# A nanobody against a Lactobacillales antitoxin

The target was the antitoxin component of a Lactobacillales toxin-antitoxin system, possibly just one domain of it.

Target sequence: MVNFKEELMELLVDLLGILSEHKQRHNVNYFIETLKNMIAIIQNIENLEIPNECIEQLRKMYKSMFFPRDGLSDFYILDSDATYMTKCNTQFSSLLNRIDALLEE

Starting nanobody, numbered sequentially along the chain: EVQLVESGGGLVQPGGSLRLSCAASGVTFSNSIMGWFRQAPGKGREFVATHHLLRGGSRTNYADSVKGRFTISRDNAGNSVYLQMNSLRAEDTAVYYCLFVRKASPGSYDRNPYWGQGTQVTVSS

The predicted pose of the binder on its target:
Amino acid sequence: MVNFKEELMELLVDLLGILSEHKQRHNVNYFIETLKNMIAIIQNIENLEIPNECIEQLRKMYKSMFFPRDGLSDFYILDSDATYMTKCNTQFSSLLNRIDALLEE
Amino acid sequence: EVQLVESGGGLVQPGGSLRLSCAASGVTFSNSIMGWFRQAPGKGREFVATHHLLRGGSRTNYADSVKGRFTISRDNAGNSVYLQMNSLRAEDTAVYYCLFVRKASPGSYDRNPYWGQGTQVTVSS
């Protein structure tokens, strides 16, 4: 079973990838930089477990991406193919829900 | 539950106009996306237009093939979306589907679209 630190890292990397691939008409710069900073924090943790102070910092950084206008809550992948569009947005939604669940533990 | 009721389809000659309507019911729709996709015979469902209701304004998107001819609009309450289709062409013949995507929130993201049952638009001389 993947430990908490490894699972969170994988989810953040995957979210970074989706945002980088599907920029479209969104300004994703803040999301990308925030995710890179979160990843760097986790990479610098020597222990297998993330200290509580770091979890609180990561949680605040994650929540900061959900600002009221064009934050992550408003991000939506548009594509000319409805099936592909639905697949991408389902993956995106799953990543956001799983990251939120891990950080709220 | 979100329910989408579409209307306004029909048979029209090339160069004509139609106005599609879609009424959404079920929940509050602030910061939501409504829009239209279409499916021509033998093809997949393709993007036509979206209206994204945002805090402090809105954003619209159009497929290149309909820009300048189609206009998407939404009522002030955000419960209905309309597609004004002008200068219709034979290639616009399709079933038009209304789309609704609700605002997501932390811990409750679901960006899967709700689809209407579709309304047929036929452009034929």

All structures and binding effects here are model predictions, and experiments might show something different.

## CDR3 and the target's helices

The first trial, P113→E in the binder's CDR3, was predicted to boost binding. Proline had only grazed target Y76 and T86, whereas glutamate hydrogen-bonded to both and rested against T86. Their hydroxyl groups are natural partners for a carboxylate, which probably explained the gain, although other CDR3 contacts also shifted. This design became the baseline.

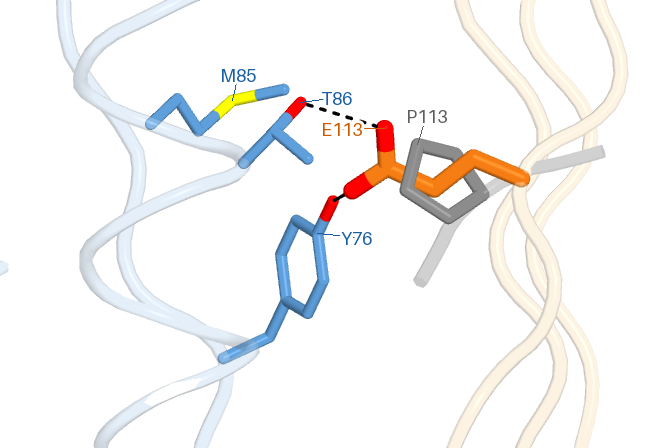
P113→E near target Y76, M85 and T86, with the old side chain gray, the new one orange and target residues blue. Only one of the repeated predictions is pictured each time, with dashes for its possible hydrogen bonds; only those that persist from model to model count as bonds in the text.

With D110→E, the modelled interaction got weaker. Aspartate had hydrogen-bonded to target N97, but the longer glutamate only brushed S93 and N97. Binder Y109 also lost its backbone hydrogen bonds to those residues, suggesting that the extra length unsettled the loop in this setting. The edit was dropped.

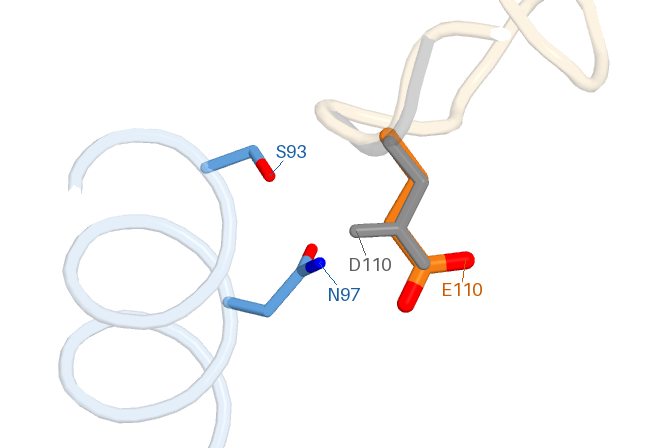
D110→E beside target S93 and N97.

## CDR2, CDR3 and the target's loop

The next trial combined R55→Q, G56→R, R111→K and E113→A, and came out far behind in the prediction. No reliable pose emerged, so the baseline stayed. The original residues had linked CDR2 to target P68 and R69, and CDR3 to target S73, F75, Y76 and T86. Disturbing both regions at once may have been too much, but no single edit could be blamed.

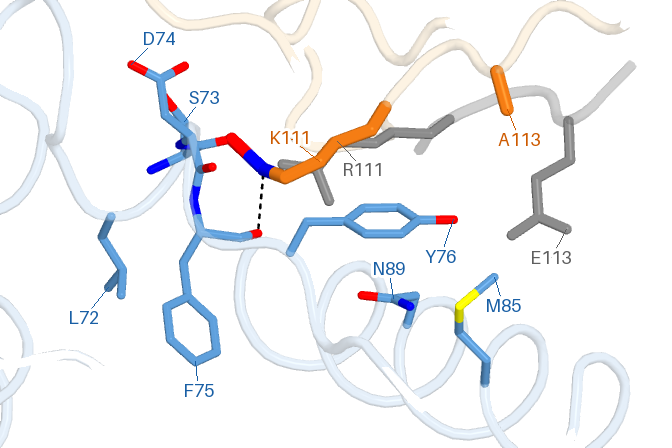
R111→K and E113→A near target S73, D74, F75 and Y76.

G56→P, S108→D and R111→W together strengthened the modelled interaction and were carried forward. Binder R111 had hydrogen-bonded to the backbone of target S73 and F75 and leaned on Y76. Tryptophan laid its broad ring against D74 and Y76, while binder K103 picked up a bond to the S73 backbone. Proline replaced a backbone hydrogen bond to target R69 with packing, and binder D108 made no lasting contact. The ring was a plausible contributor, though its effect was not isolated.

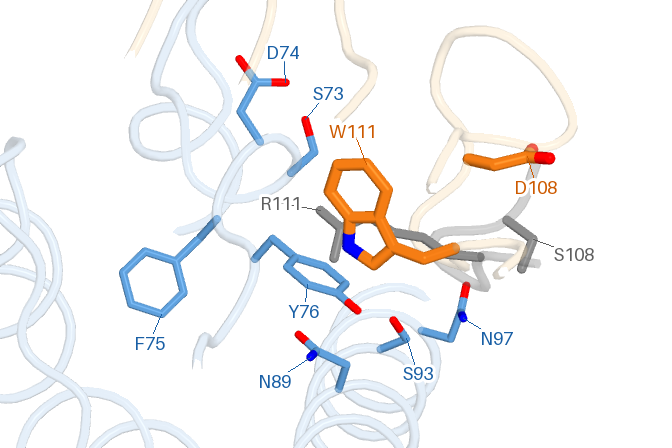
R111→W and S108→D with target S73, D74, Y76 and N97.

## CDR1 and target Y76

Combining I33→L, R55→I and D110→E left predicted binding about level, and the baseline was retained. Leucine sat against target Y76 as isoleucine had. Binder position 55 gave up only a faint touch on target R69, while position 110 again lost its bond to target N97, this time with no evident net cost.

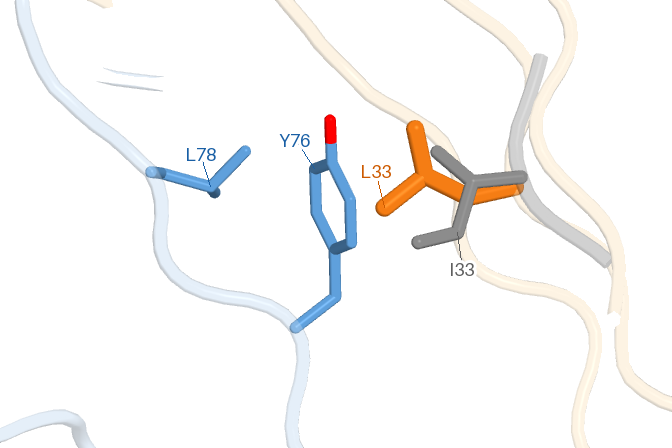
I33→L beside target Y76 and L78.

I33→F alone was predicted to diminish binding and was not kept. Phenylalanine still met target Y76, but binder R59 lost contact with target H26. The larger ring may have nudged the binder out of position, although the contacts offered little explanation.

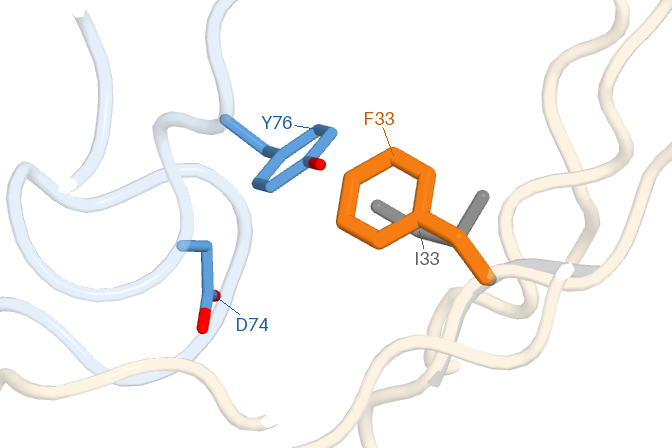
I33→F near target D74 and Y76.

## The CDR loops around target P68 to Y76

After R59→K, K103→G, D110→S and W111→F, the modelled interaction became much weaker, with no dependable pose. These edits replaced the binder residues that had made a salt bridge to target D70, hydrogen bonds to S73 and N97, and ring contacts with D74 and Y76. Their separate costs were unknown, and all were discarded.

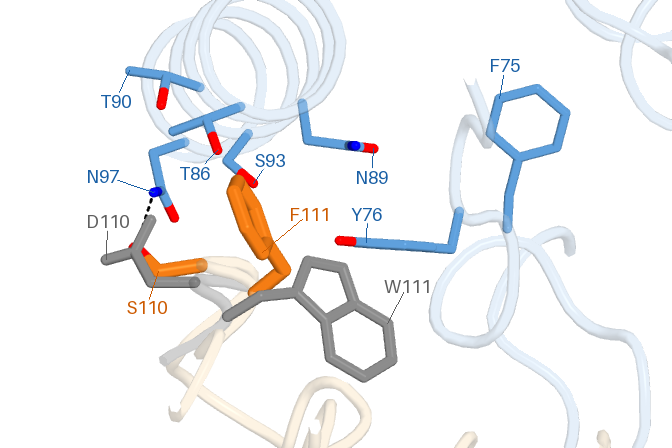
W111→F and D110→S near target F75, Y76, S93 and N97.

G57→A made no appreciable difference to the prediction, so the baseline stood. Glycine had no persistent target contact, and alanine's methyl group merely skimmed target R69. There seemed to be room for a small side chain here, but little for it to do.

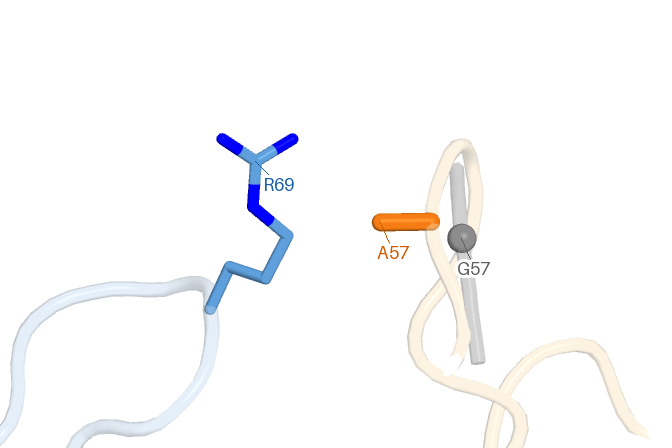
G57→A beside target R69.

R55→K, P56→G, G57→A and D110→E came out ahead in the prediction and formed the new baseline. Arginine had scarcely reached target R69. Lysine formed a salt bridge with target D74, hydrogen-bonded to the P68 backbone and used its own backbone to bond to R69. Binder G56 and A57 made no stable contacts, and E110 lacked aspartate's bond to target N97. Lysine's charge pairing looked the likeliest benefit, perhaps helped by glycine's flexibility, but the edits were tested as a group.

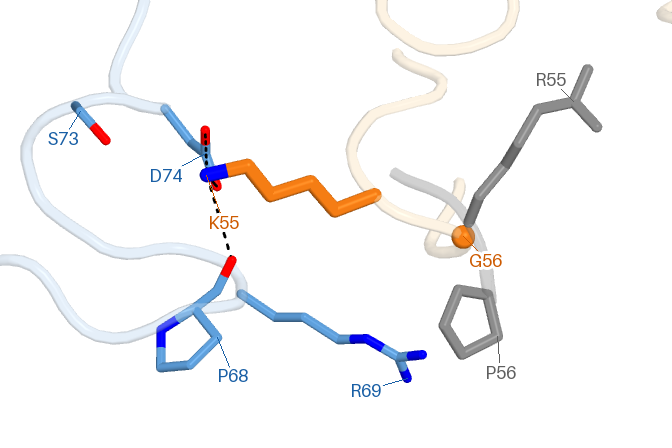
R55→K and P56→G with target P68, R69, S73 and D74.

## The surface around target Y76 and L78

The trial of I33→M weakened the modelled interaction, and isoleucine stayed. Methionine reached target L78 as well as Y76, but binder H52 lost L78, and binder K55 lost its P68 bond and its packing against D74. As with phenylalanine, a longer side chain here seemed to disturb CDR2.

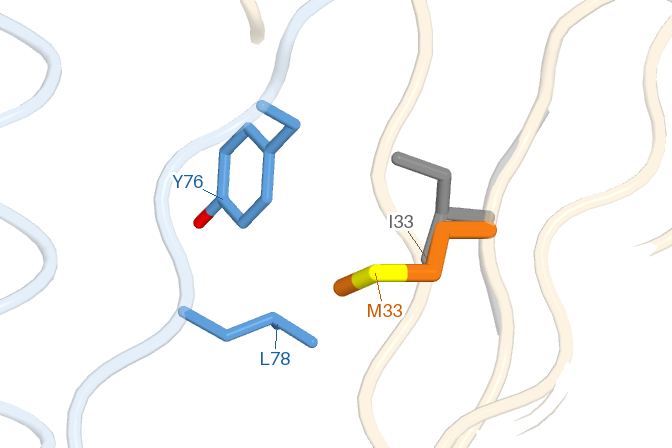
I33→M beside target Y76 and L78.

## CDR3 from target F66 to D100, with CDR2

R59→I, L99→F, Y109→L and E110→R were together predicted to diminish binding and were set aside. Uncharged isoleucine could not keep the salt bridge to target D70. Phenylalanine packed more fully on target M85, leucine preserved most of tyrosine's contacts, and arginine touched target S93 and N97 as lightly as glutamate had. The broken salt bridge and a looser hold by binder K55 may have outweighed the added packing.

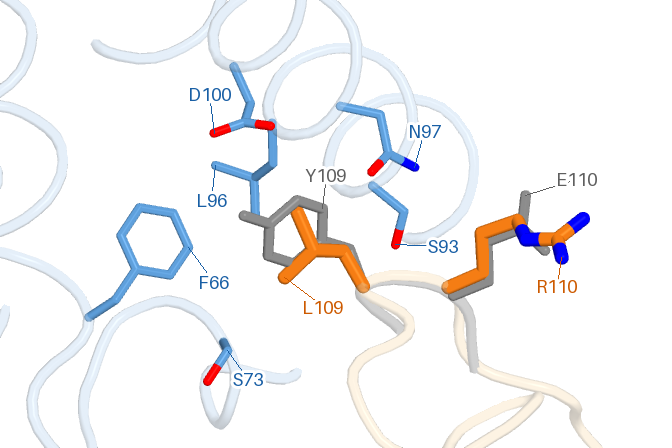
Y109→L and E110→R among target F66, S73, S93, L96, N97 and D100.

With R59→K, Y109→S and W111→S, the design fell far behind in the prediction and was rejected. Its pose was too uncertain to give new contacts. Binder Y109 had lain against target F66, S73, S93, L96 and N97, and W111 against target D74 to Y76. Serine could cover little of either surface, a likely problem, though the D70 partner at binder position 59 had changed too.

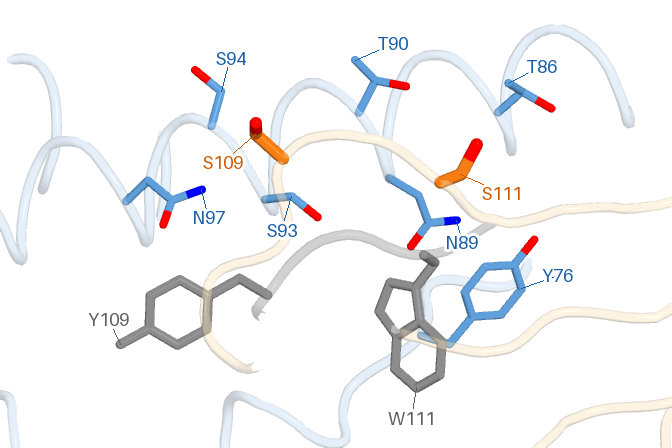
Y109→S and W111→S laid onto the baseline's pose, near target Y76, S93 and N97.

The set K55→R, R102→Q, D108→T and W111→R was predicted to diminish binding sharply, leaving the baseline in place. Arginine at 55 lost lysine's bonds to target P68, R69 and D74. Arginine at 111 still met target D74 and Y76 and bonded to the S73 backbone, but binder K103 lost its own bond there. Binder positions 102 and 108 had little or no target contact either way. Keeping a positive charge at 55 was evidently not enough to preserve its contacts.

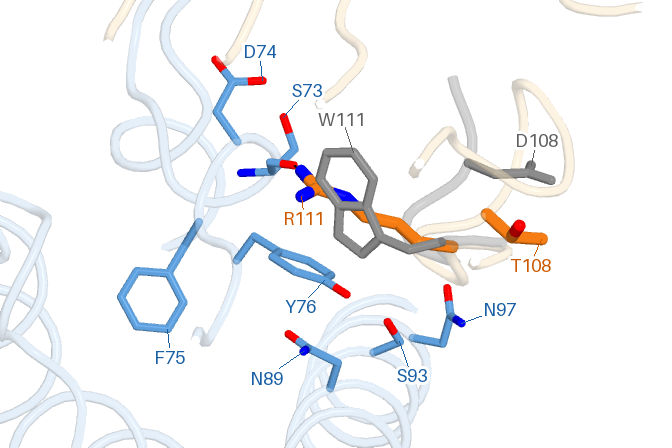
W111→R and D108→T with target S73, D74, Y76 and N97.

For K55→T, Y109→K and E110→Q, the modelled interaction got weaker, and none was adopted. Short, neutral threonine gave up the salt bridge to target D74 and only grazed R69. Lysine at 109 gained a salt bridge to target D100 but no longer packed on S73 or S93, while glutamine remained marginal. The new charge pair apparently did not make up for the losses.

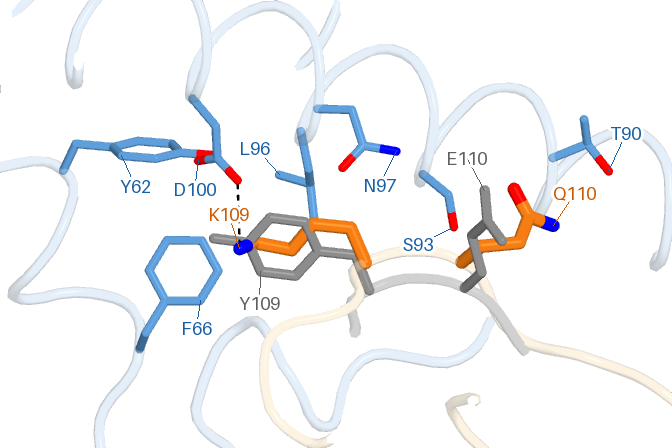
Y109→K and E110→Q near target F66, S93, L96, N97 and D100.

## CDR2 at target D70 and L78

T50→Y, H52→Y and R59→N came out well behind in the prediction, by a large margin, and were dropped. Binder Y50 settled against target L78, but binder positions 52 and 61 lost their contact with it. Asparagine also forfeited the salt bridge to target D70. Crowding by the new rings and the missing charge could both have contributed.

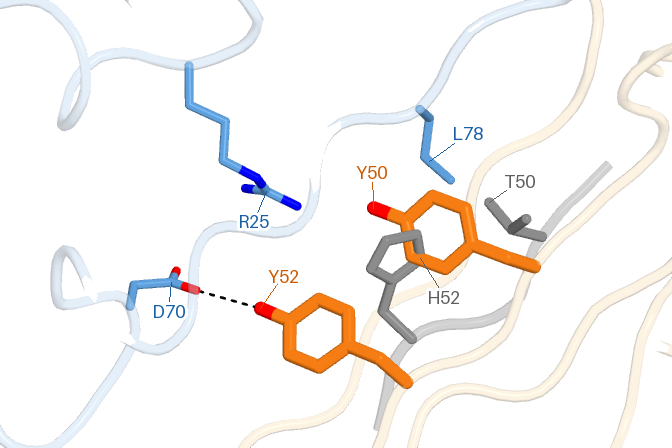
H52→Y and T50→Y near target R25, D70 and L78.

## CDR3 positions 108 to 111

D108→S, restoring the starting residue, was predicted to boost binding and gave a new baseline. Neither side chain made steady target contact. However, binder Y109 now packed on and hydrogen-bonded to target D100, and binder E110 bonded to N97. Removing a negative charge may have let the loop settle closer to acidic D100.

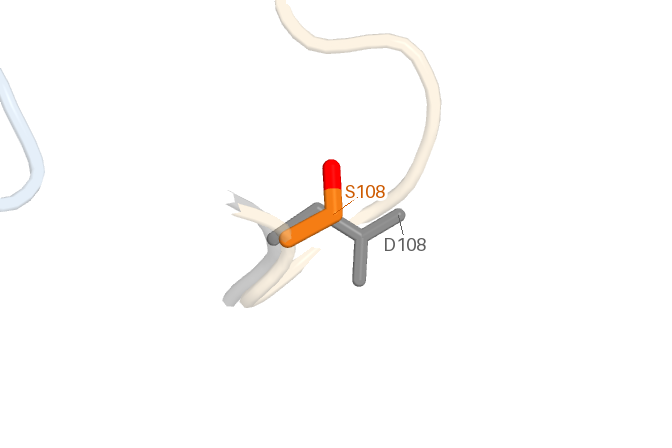
D108→S, with no target residue close enough to be drawn.

W111→Y weakened the modelled interaction, so tryptophan was retained. Tyrosine kept the contact with target Y76 and hydrogen-bonded to the backbone of S73 and D74. Yet it stopped packing on D74, and binder K55 lost its salt bridge to that residue. Tryptophan's wider ring may have helped hold D74 where lysine could reach it.

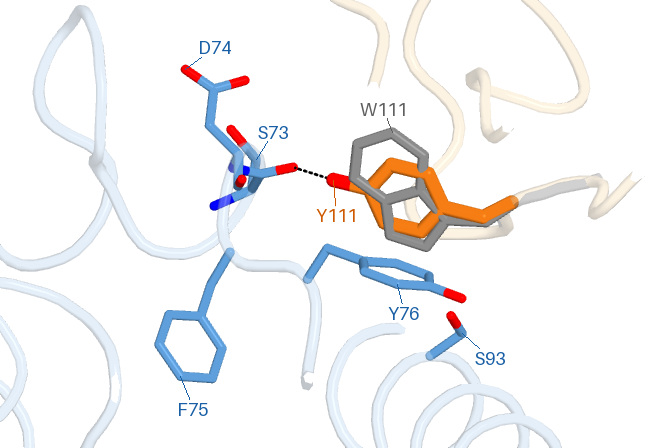
W111→Y with target S73, D74, F75 and Y76.

E110→Q came out roughly even in the prediction and was not carried forward. Glutamine exchanged the hydrogen bond to target N97 for one to S93, which suggested that a negative charge was not required here.

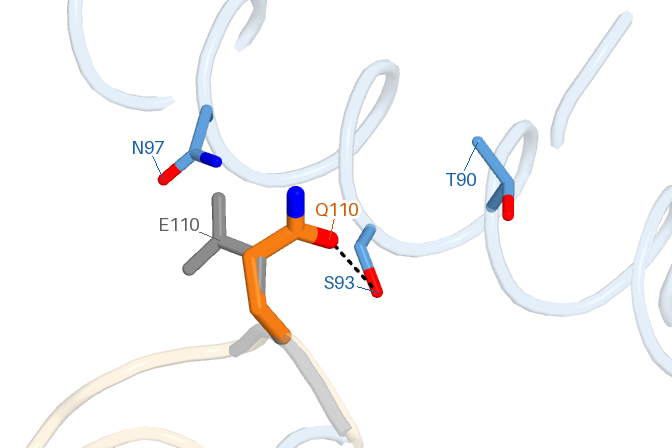
E110→Q near target T90, S93 and N97.

## The whole interface

The best design was the baseline produced by D108→S. It differed from the start by R55→K, G57→A, D110→E, R111→W and P113→E, and came out far ahead of it in the prediction, with a confidently modelled interface.

Final nanobody: EVQLVESGGGLVQPGGSLRLSCAASGVTFSNSIMGWFRQAPGKGREFVATHHLLKGASRTNYADSVKGRFTISRDNAGNSVYLQMNSLRAEDTAVYYCLFVRKASPGSYEWNEYWGQGTQVTVSS

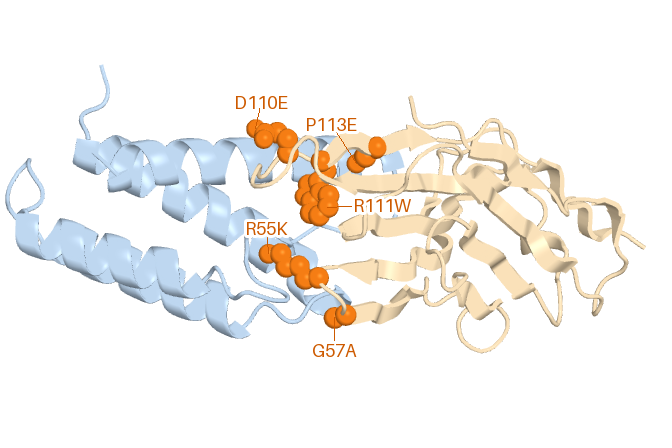
The final complex, with the target pale blue, the binder pale orange and side chains that differ from the start as orange spheres.

The predictions favored a binder that met the target's acidic loop with positive charges: K55 for target D74 and R59 for D70. Every design that replaced either fell behind, though always with other edits present. Around target Y76, they favored a compact aliphatic residue at binder position 33, tryptophan at 111, and glutamate at 113 to bond with Y76 and T86. Binder Y109 spanned the surface from target F66 to D100, and did best in the model with neutral serine at 108. Binder position 110 accepted glutamate or glutamine in this setting. The unedited framework residues F37, R45, F47 and W115 supplied further contacts around target S80, A82 and M85.

The predictions argued against phenylalanine or methionine at binder position 33, tyrosine at 111 and aspartate at 108. Less directly, they disfavored shrinking the aromatic side chains at 109 and 111 or crowding positions 50 and 52. Added contacts tended not to help when the binder's links to target D70 or D74 loosened in exchange.